# Side-chain replacements in an antibody Fv directed at a galactose-binding lectin

The site on the galactose-binding lectin of *Chondrilla caribensis* posed a problem of mixed chemistry: acidic and basic side chains lay close together, alongside tryptophans and glycine-rich loops. A charge that complemented one residue could therefore repel its neighbour.

Target sequence: TYAEVESFGVGQSATAVYTAPGDGRDLNITIDADGGYVIHMDYRFDWGGNPSTGKPWEDILILNSKPAQTWGPQQHVNNFYFTPGTHVTLGDKSNDGHFAIIADGIQVATYDHRLPVNSVKEVKFSTTAGSGTDIWDLLLLP

Starting Fv: VH: EVTLKESGPALVKPTQTLTLTCTFSGFSLPISGASFGWIRQPPGKALEWLANIYSDDEKYYNPSLKNRLTISKDTSKNQVVLTMTNMDPVDTATYYCARLGSRIFAVWGQGTMVTVSS VL: DIQMTQSPSSLSASVGDRVTITCLASEDIEIKLAWYQQKPGKAPKLLIYAADLLESGVPSRFSGSGSGTDYTLTISSLQPEDFATYYCQQDWDLLATFGGGTKVEIK

Predicted complex (target, then binder):
Amino acid sequence: TYAEVESFGVGQSATAVYTAPGDGRDLNITIDADGGYVIHMDYRFDWGGNPSTGKPWEDILILNSKPAQTWGPQQHVNNFYFTPGTHVTLGDKSNDGHFAIIADGIQVATYDHRLPVNSVKEVKFSTTAGSGTDIWDLLLLP
Amino acid sequence: EVTLKESGPALVKPTQTLTLTCTFSGFSLPISGASFGWIRQPPGKALEWLANIYSDDEKYYNPSLKNRLTISKDTSKNQVVLTMTNMDPVDTATYYCARLGSRIFAVWGQGTMVTVSS
Amino acid sequence: DIQMTQSPSSLSASVGDRVTITCLASEDIEIKLAWYQQKPGKAPKLLIYAADLLESGVPSRFSGSGSGTDYTLTISSLQPEDFATYYCQQDWDLLATFGGGTKVEIK
């Protein structure tokens, strides 16, 4: 699923709306520009937990950019999770100098811009397959 | 602590069907919500992925073997089951089960050696 | 399906050497790649996931890099306990393809 845009400037947001899958799945949200991926969000589901760490969940969100076809350093977020089978939202909002990463309406992280956001040409949603009949909406808002 | 243990026959004759079980223990969560995979390794050879079963019961199989493989969960016994039909001596290998999560295969069983000979 | 070509198939190196192992994917796998270490008679052990994130408890001398189709595992200063076979594995298309393995021998 994708949407073509002319820009993705301050105040604009892109939000995926879907049903959270269970363990072993991921969701990718990519904001793509002529110079490469402005942001790539790879959310990995792991609701089953890990008793050795004491956490009931091990979901992880991996954030990165791909300027000039070369990935930069990864930033990861592991302070939130989605419950499988629930309707959830995950998105980013362009602010001055950074994205606010928003999960179910709550800001969970910030991500500094590494590429100009005014050169964005499309926003893409994808998964490693098997998300089934989940509802996929792209909400582009000023 | 979380453990996986493979069990099944050590010796199978050619043409027979192999059934392996993977028992998941040491955690309080039901396996119906978890995802698992099976991987094998012939002696002295590389790892070969066989099948995955996801928390939503979606199943994926190695394309070269898909007509011989069936993966399922038995949630009443906390087990994942792999069935492989029409066994041949080339299928002699150590068979591993592993938990499939956000880091893919972070937890493995110890493996069980299956020899196929007449 | 995605093919993973791993090189070299084997290598010999001395303690303290920098070792580099390469994995080539037949198509872009978008950093969805893991590295495993396997010692003789043992199950594989996860070292790195998402191309460059270290699993907990893995020594910092191990690092991963790469993008697109080309990925690399580096051991910055080889130790005697690093004698093992190393495998890459993609998780892009849910078919979990492994590379052919690289046997690292200490010499």
């Amino acid at each position: 699923t994708y949407a073509e845009v002319e820009s993705f400037g301050v105040g604009q947001s892109a939000t995926a709306v879907y049903t959270a899958p269970g363990d072993g799945r991921d969701l990718n949200i990519t904001i793509d520009a002529d110079g490469g991926y402005v942001i790539h969000m790879d959310y990995r589901f792991d609701w089953g937990g890990n008793p050795s760490t004491g956490k009931p969940w091990e979901d992880i969100l991996i954030l990165n950019s791909k300027p000039a076809q070369t990935w930069g350093p990864q930033q990861h977020v592991n302070n939130f999770y989605f419950t499988p089978g629930t309707h959830v939202t995950l998105g980013d909002k362009s602010n001055d100098g950074h994205f606010a990463i928003i999960a179910d309406g709550i800001q969970v992280a910030t991500y500094d811009h590494r590429l100009p956001v005014n050169s964005v040409k499309e926003v893409k949603f994808s998964t490693t397959a098997g998300s089934g009949t989940d509802i996929w909406d792209l909400l582009l808002l000023p | 602590e979380v453990t996986l243990k493979e069990s099944g026959p050590a010796l199978v004759k050619p043409t027979q069907t192999l059934t392996l079980t993977c028992t998941f223990s040491g955690f309080s969560l039901p396996i119906s919500g978890a995802s698992f995979g099976w991987i094998r390794q012939p002696p002295g050879k590389a790892l070969e992925w066989l099948a995955n079963i996801y928390s939503d019961d979606e199943k994926y199989y190695n394309p070269s073997l898909k007509n011989r493989l069936t993966i399922s969960k038995d949630t009443s016994k906390n087990q994942v089951v792999l069935t492989m039909t029409n066994m041949d001596p080339v299928d002699t290998a150590t068979y591993y089960c592993a938990r499939l999560g956000s880091r893919i295969f972070a937890v493995w069983g110890q493996g069980t050696m299956v020899t196929v000979s007449s | 399906d995605i093919q993973m070509t791993q090189s070299p198939s084997s290598l010999s190196a001395s303690v303290g050497d920098r070792v580099t192992i390469t994995c080539l994917a037949s198509e872009d796998i978008e950093i969805k790649l893991a590295w495993y270490q396997q010692k003789p008679g043992k199950a594989p052990k996860l070292l790195i996931y998402a191309a460059d994130l270290l699993e907990s408890g893995v020594p910092s001398r191990f690092s991963g890099s790469g993008s697109g189709t080309d990925y690399t595992l580096t051991i910055s200063s080889l130790q005697p306990e690093d004698f093992a076979t190393y495998y890459c594995q993609q998780d892009w298309d849910l078919l979990a393809t492994f590379g052919g393995g690289t046997k690292v021998e200490i010499k």

All structures and binding outcomes were computed, and none had experimental support. Numbering was sequential along each chain. Binder residues are marked VH or VL, and unmarked residues belong to the lectin. Each variant was compared with the parent sequence, the best design at that point.

## VL p.Glu30Met/p.Lys32Arg

The predicted effect of VL p.Glu30Met/p.Lys32Arg on binding was positive. VL Glu30 had rested against Trp71, whereas methionine reached both Trp71 and His40, plausibly because its flexible, nonpolar chain suited these rings. VL Arg32 kept the lysine's salt bridge to Asp26, gave up its bonds to Asp42 and Asn28, and lay against Arg44 despite their like charges. Both replacements were carried forward, their separate contributions unresolved.

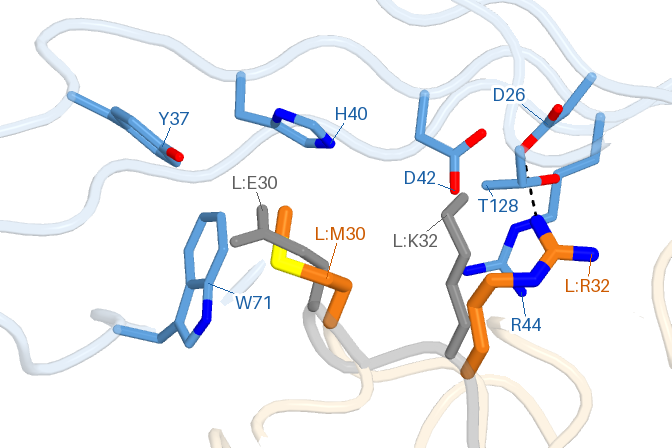
VL p.Glu30Met/p.Lys32Arg, with old side chains gray, new ones orange, and target residues including Asp26, His40, Arg44 and Trp71 blue. These views use one predicted model apiece and draw its polar contacts as dashes; the discussion ignores those that don't recur across predictions.

## VL p.Ile31Asp/p.Arg32Lys

With VL p.Ile31Asp/p.Arg32Lys in place, predicted binding fell sharply. In the parent sequence, VL Ile31 contacted Gln74 and VL Arg32 paired with Asp26, but the variant could not be placed reliably. Because the starting Fv had accommodated lysine, the likelier cause was a carboxylate replacing a nonpolar contact. Neither replacement was kept.

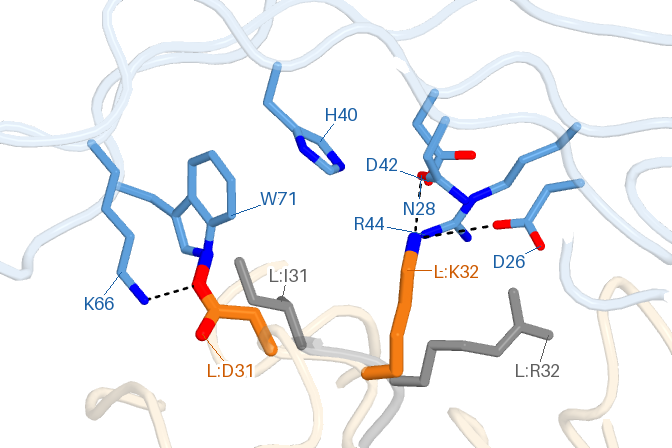
VL p.Ile31Asp/p.Arg32Lys near Asp26, Asp42, Arg44 and Trp71, with the old binder superimposed on the new pose.

## VH p.Glu58Asp/p.Ile104Gly

Modelled binding after VH p.Glu58Asp/p.Ile104Gly was reduced. The shorter VH Asp58 preserved the salt bridge to Arg25, and VH position 104 made no persistent target contact in either form. These contacts did not explain the loss, although glycine may have loosened CDR-H3. The parent sequence was retained.

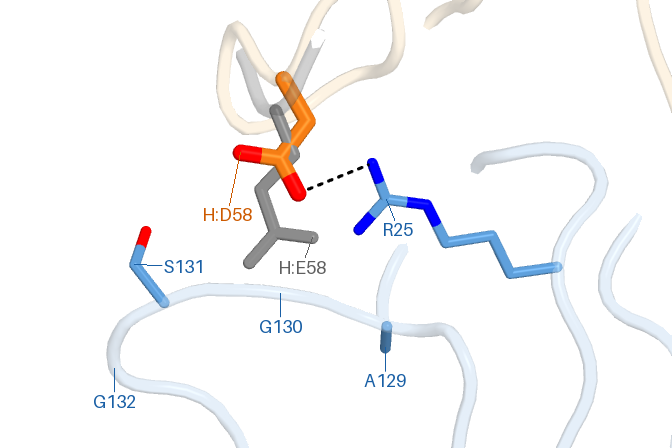
VH p.Glu58Asp beside Arg25 and the Ala129–Gly132 loop.

## VH p.Leu29Trp/p.Ser35Ala

After VH p.Leu29Trp/p.Ser35Ala, the binder showed a slight gain in predicted affinity. In CDR-H1, VH Trp29 lay against Trp47 as leucine had, perhaps offering it a broader surface. VH Ala35 exchanged serine's hydrogen bond to the Asp23 backbone for simple packing. Asp23 also gained hydrogen bonds to VH Ser55 and lost its salt bridge to VH Arg99. Both replacements entered the parent sequence.

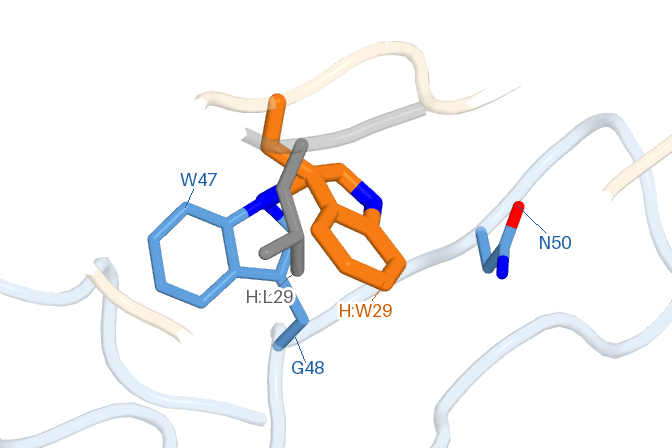
VH p.Leu29Trp beside Trp47, Gly48 and Asn50.

## VL p.Met30Lys

The computed effect of VL p.Met30Lys on binding was negative. The backbone hydrogen bond to Arg44 survived, but methionine's packing against His40 and Trp71 disappeared, and nearby VL Asp28 lost its bonds to Lys66 and Trp71. Length alone therefore seemed insufficient, with these rings favoring an uncharged partner. Methionine was retained.

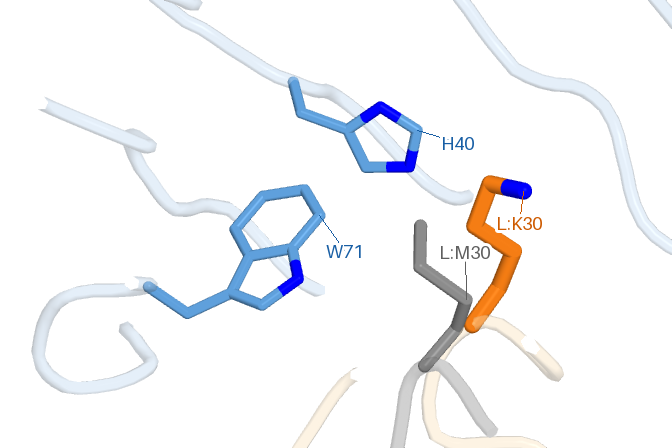
VL p.Met30Lys with His40 and Trp71.

## VH p.Arg103His/VL p.Met30Val

With VH p.Arg103His/VL p.Met30Val in place, predicted binding fell. VH His103 formed a hydrogen bond to Asn50 in place of arginine's contact with target Glu58. VL Val30 kept the Trp71 contact and the backbone bond to Arg44, but appeared too short to reach His40. Either change could have contributed, and both were set aside.

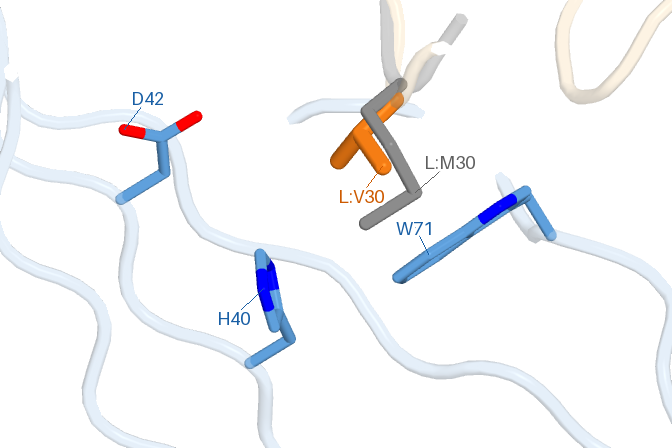
VL p.Met30Val near His40, Asp42 and Trp71.

## VH p.Trp29Leu/VL p.Asp28Trp

Modelled binding after VH p.Trp29Leu/VL p.Asp28Trp was greatly reduced. VH Leu29 still touched Trp47. VL Trp28 lay against Thr70, Trp71 and Gly72, sacrificing aspartate's salt bridge to Lys66 and hydrogen bond to Trp71. The Fv shifted, and VH Tyr54 lost contact with Asp23 and Arg25. Replacing a small polar anchor with a bulky ring was the more probable cause, though it was not tested alone. The parent sequence stood.

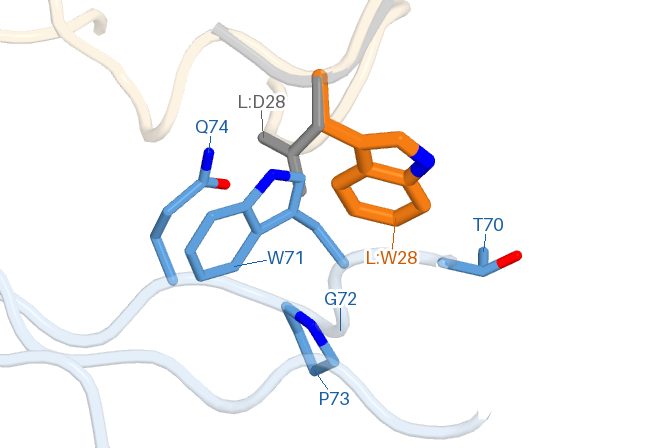
VL p.Asp28Trp along Thr70–Gln74, with the old binder superimposed on the new pose.

## VL p.Arg32Gln

After VL p.Arg32Gln, the binder showed a loss in predicted affinity. Glutamine still lay against Arg44 and removed the pairing of like charges, but forfeited the Asp26 salt bridge and a hydrogen bond to the Gly24 backbone. Those attractions apparently outweighed any repulsion, and arginine was kept.

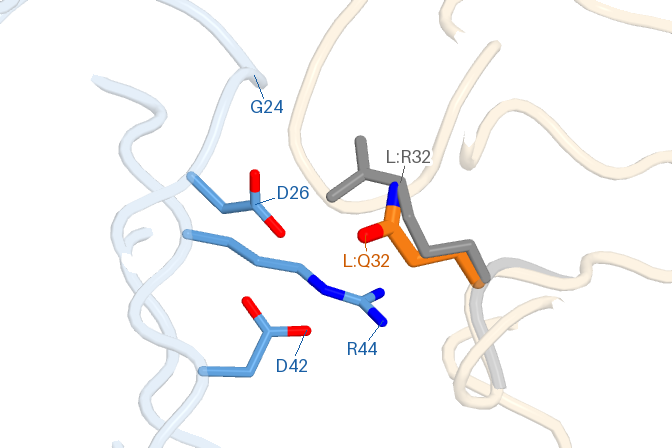
VL p.Arg32Gln among Gly24, Asp26, Asp42 and Arg44.

## VH p.Glu58Asp/p.Gly101Asn

The predicted effect of VH p.Glu58Asp/p.Gly101Asn on binding was strongly negative. Previously, VH Glu58 had paired with Arg25, and VH Gly101 had grazed Gly24 and Asp46. The variant gave no dependable binding geometry. Since VH Asp58 had maintained its salt bridge in an earlier variant, suspicion fell on VH Asn101, which may have crowded the interface or disfavored a backbone shape open to glycine. Neither replacement was adopted.

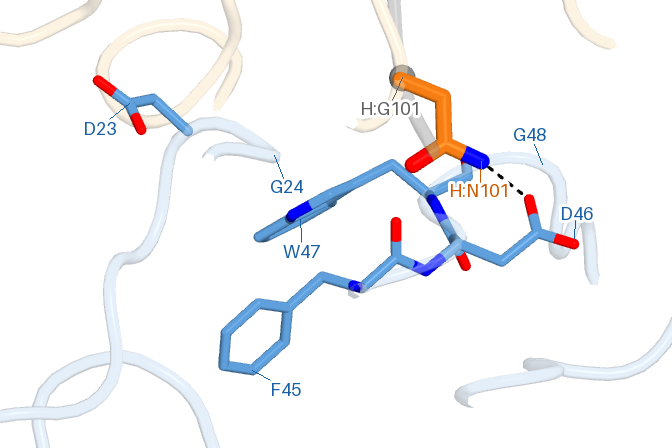
VH p.Gly101Asn near Asp23, Gly24 and Phe45–Gly48.

## VH p.Trp29Phe/VL p.Met30Thr

With VH p.Trp29Phe/VL p.Met30Thr in place, computed binding fell. VH Phe29 maintained contact with Trp47 and added Gly48. VL Thr30 touched Trp71 but lost His40 and the backbone bond to Arg44, while VL Arg32 ceased packing against Arg44. These losses pointed to the short, branched threonine without isolating it. The parent sequence was unchanged.

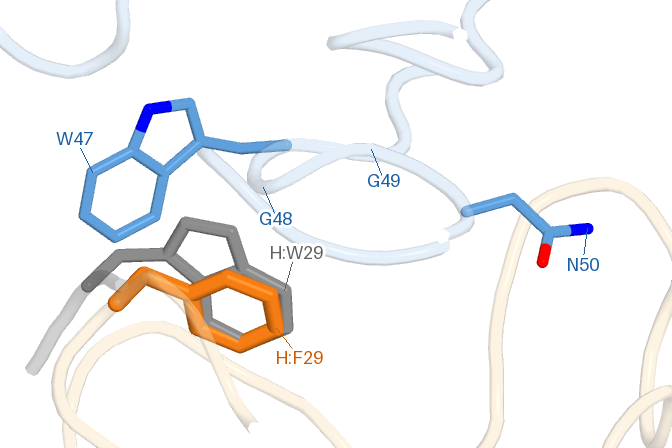
VH p.Trp29Phe beside the Trp47–Asn50 loop.

## VH p.Ala34Pro

Modelled binding after VH p.Ala34Pro was slightly improved. Alanine had only brushed Gly22, and proline made a similarly marginal contact with Gly48. Elsewhere, VH Pro30 met Pro84 and VH Arg99 gained a hydrogen bond to the Gly48 backbone. The benefit was thus probably indirect, perhaps arising from proline's restriction of CDR-H1. The replacement was carried forward.

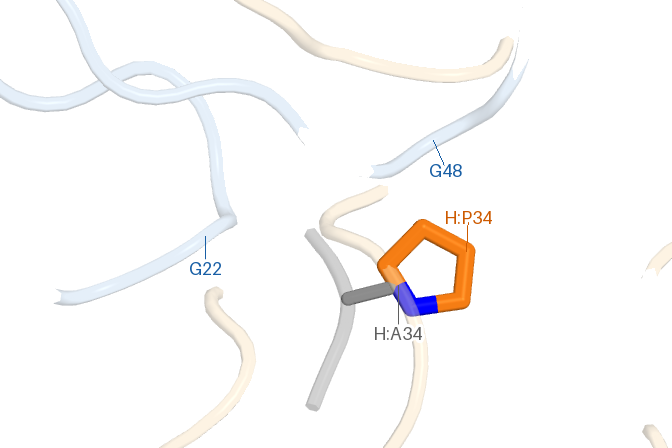
VH p.Ala34Pro with Gly22 and Gly48.

## VH p.Trp29Gln/p.Arg103His

After VH p.Trp29Gln/p.Arg103His, predicted affinity was about equal to that of the parent sequence. VH Gln29 exchanged tryptophan's contact with Gly48 for packing against Trp47 and a hydrogen bond to its backbone. VH His103 stayed against target Glu58, with a hydrogen bond replacing the salt bridge. The new polar contacts may have offset the losses, but the pair was not adopted.

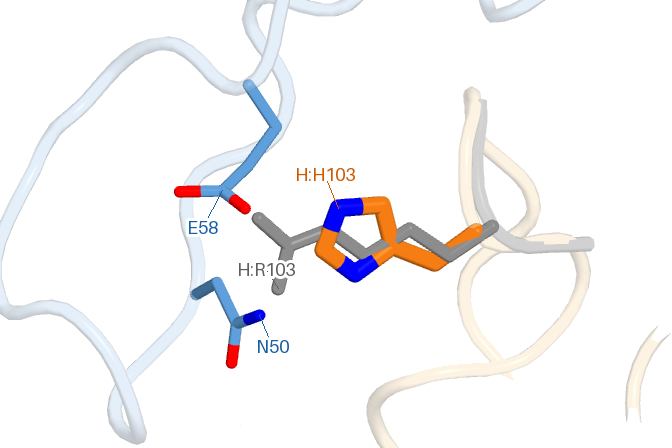
VH p.Arg103His near target Asn50 and Glu58.

## VH p.Ser102Asn/VL p.Trp92Gln

The computed effect of VH p.Ser102Asn/VL p.Trp92Gln on binding was essentially neutral. Like serine, VH Asn102 bonded to Asp46 through its own backbone and engaged the backbone of target Glu58. It lost the side-chain bond to Asp46 but added contacts with Arg44 and the Phe45 backbone. VL Trp92 had only skimmed Asp26, Asn28 and Thr128, so glutamine's lack of lasting contacts probably cost little. Neither replacement was kept.

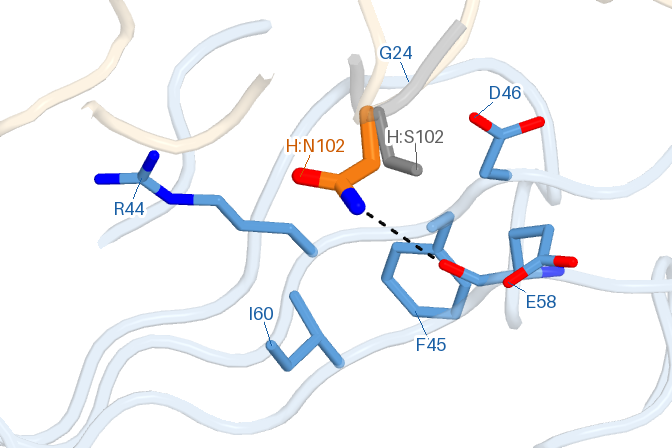
VH p.Ser102Asn among target Arg44, Phe45, Asp46 and Glu58.

## VH p.Arg99Gly/VL p.Ile31Ser

With VH p.Arg99Gly/VL p.Ile31Ser in place, predicted binding stayed roughly level. VH Gly99 merely grazed Trp47, losing arginine's salt bridges to target Asp46 and Glu58 and its bonds to the Gly48 and Gly49 backbones. VL Ser31 replaced packing against Gln74 with a hydrogen bond, and its backbone engaged Arg44. The Fv shifted, bringing VH Val2 and VH Phe27 onto Trp47, which may have compensated. The parent sequence was retained.

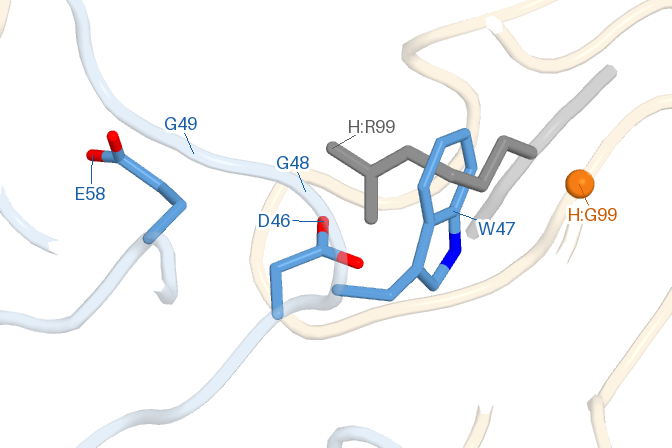
VH p.Arg99Gly near target Asp46–Gly49 and Glu58.

## The resulting Fv and the preferences of the site

The best design combined VH p.Leu29Trp/p.Ala34Pro/p.Ser35Ala with VL p.Glu30Met/p.Lys32Arg. It was predicted to bind far better than the starting Fv, with a confidently modelled interface.

Final Fv: VH: EVTLKESGPALVKPTQTLTLTCTFSGFSWPISGPAFGWIRQPPGKALEWLANIYSDDEKYYNPSLKNRLTISKDTSKNQVVLTMTNMDPVDTATYYCARLGSRIFAVWGQGTMVTVSS VL: DIQMTQSPSSLSASVGDRVTITCLASEDIMIRLAWYQQKPGKAPKLLIYAADLLESGVPSRFSGSGSGTDYTLTISSLQPEDFATYYCQQDWDLLATFGGGTKVEIK

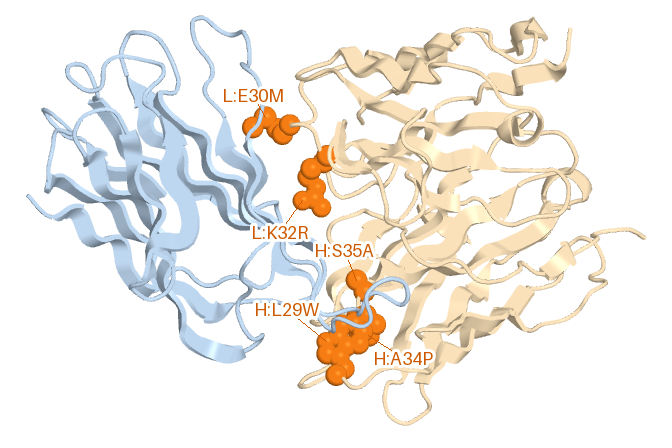
The final complex, with the lectin pale blue, the Fv pale orange, and side chains differing from the start as orange spheres.

The predictions were clearest in CDR-L1. They favored a long, nonpolar side chain at VL 30 against His40 and Trp71, arginine at VL 32 facing Asp26, and probably a small acid at VL 28 for Lys66. In CDR-H2, VH Tyr54 and VH Ser55 engaged Asp23, while acids at VH 56 and VH 58 paired with Arg25. CDR-H3 met target Asp46 and Glu58 through arginines at VH 99 and VH 103 and a small polar residue at VH 102, although each could be exchanged in a paired variant with little predicted change. VH 29 also appeared permissive, and proline at VH 34 was mildly favored.

The predictions disfavored lysine at VL 30 and glutamine at VL 32. On the weaker evidence of paired replacements, they also argued against short, branched residues at VL 30, bulk at VL 28, an acid at VL 31, asparagine in place of VH Gly101, and glycine at VH 104.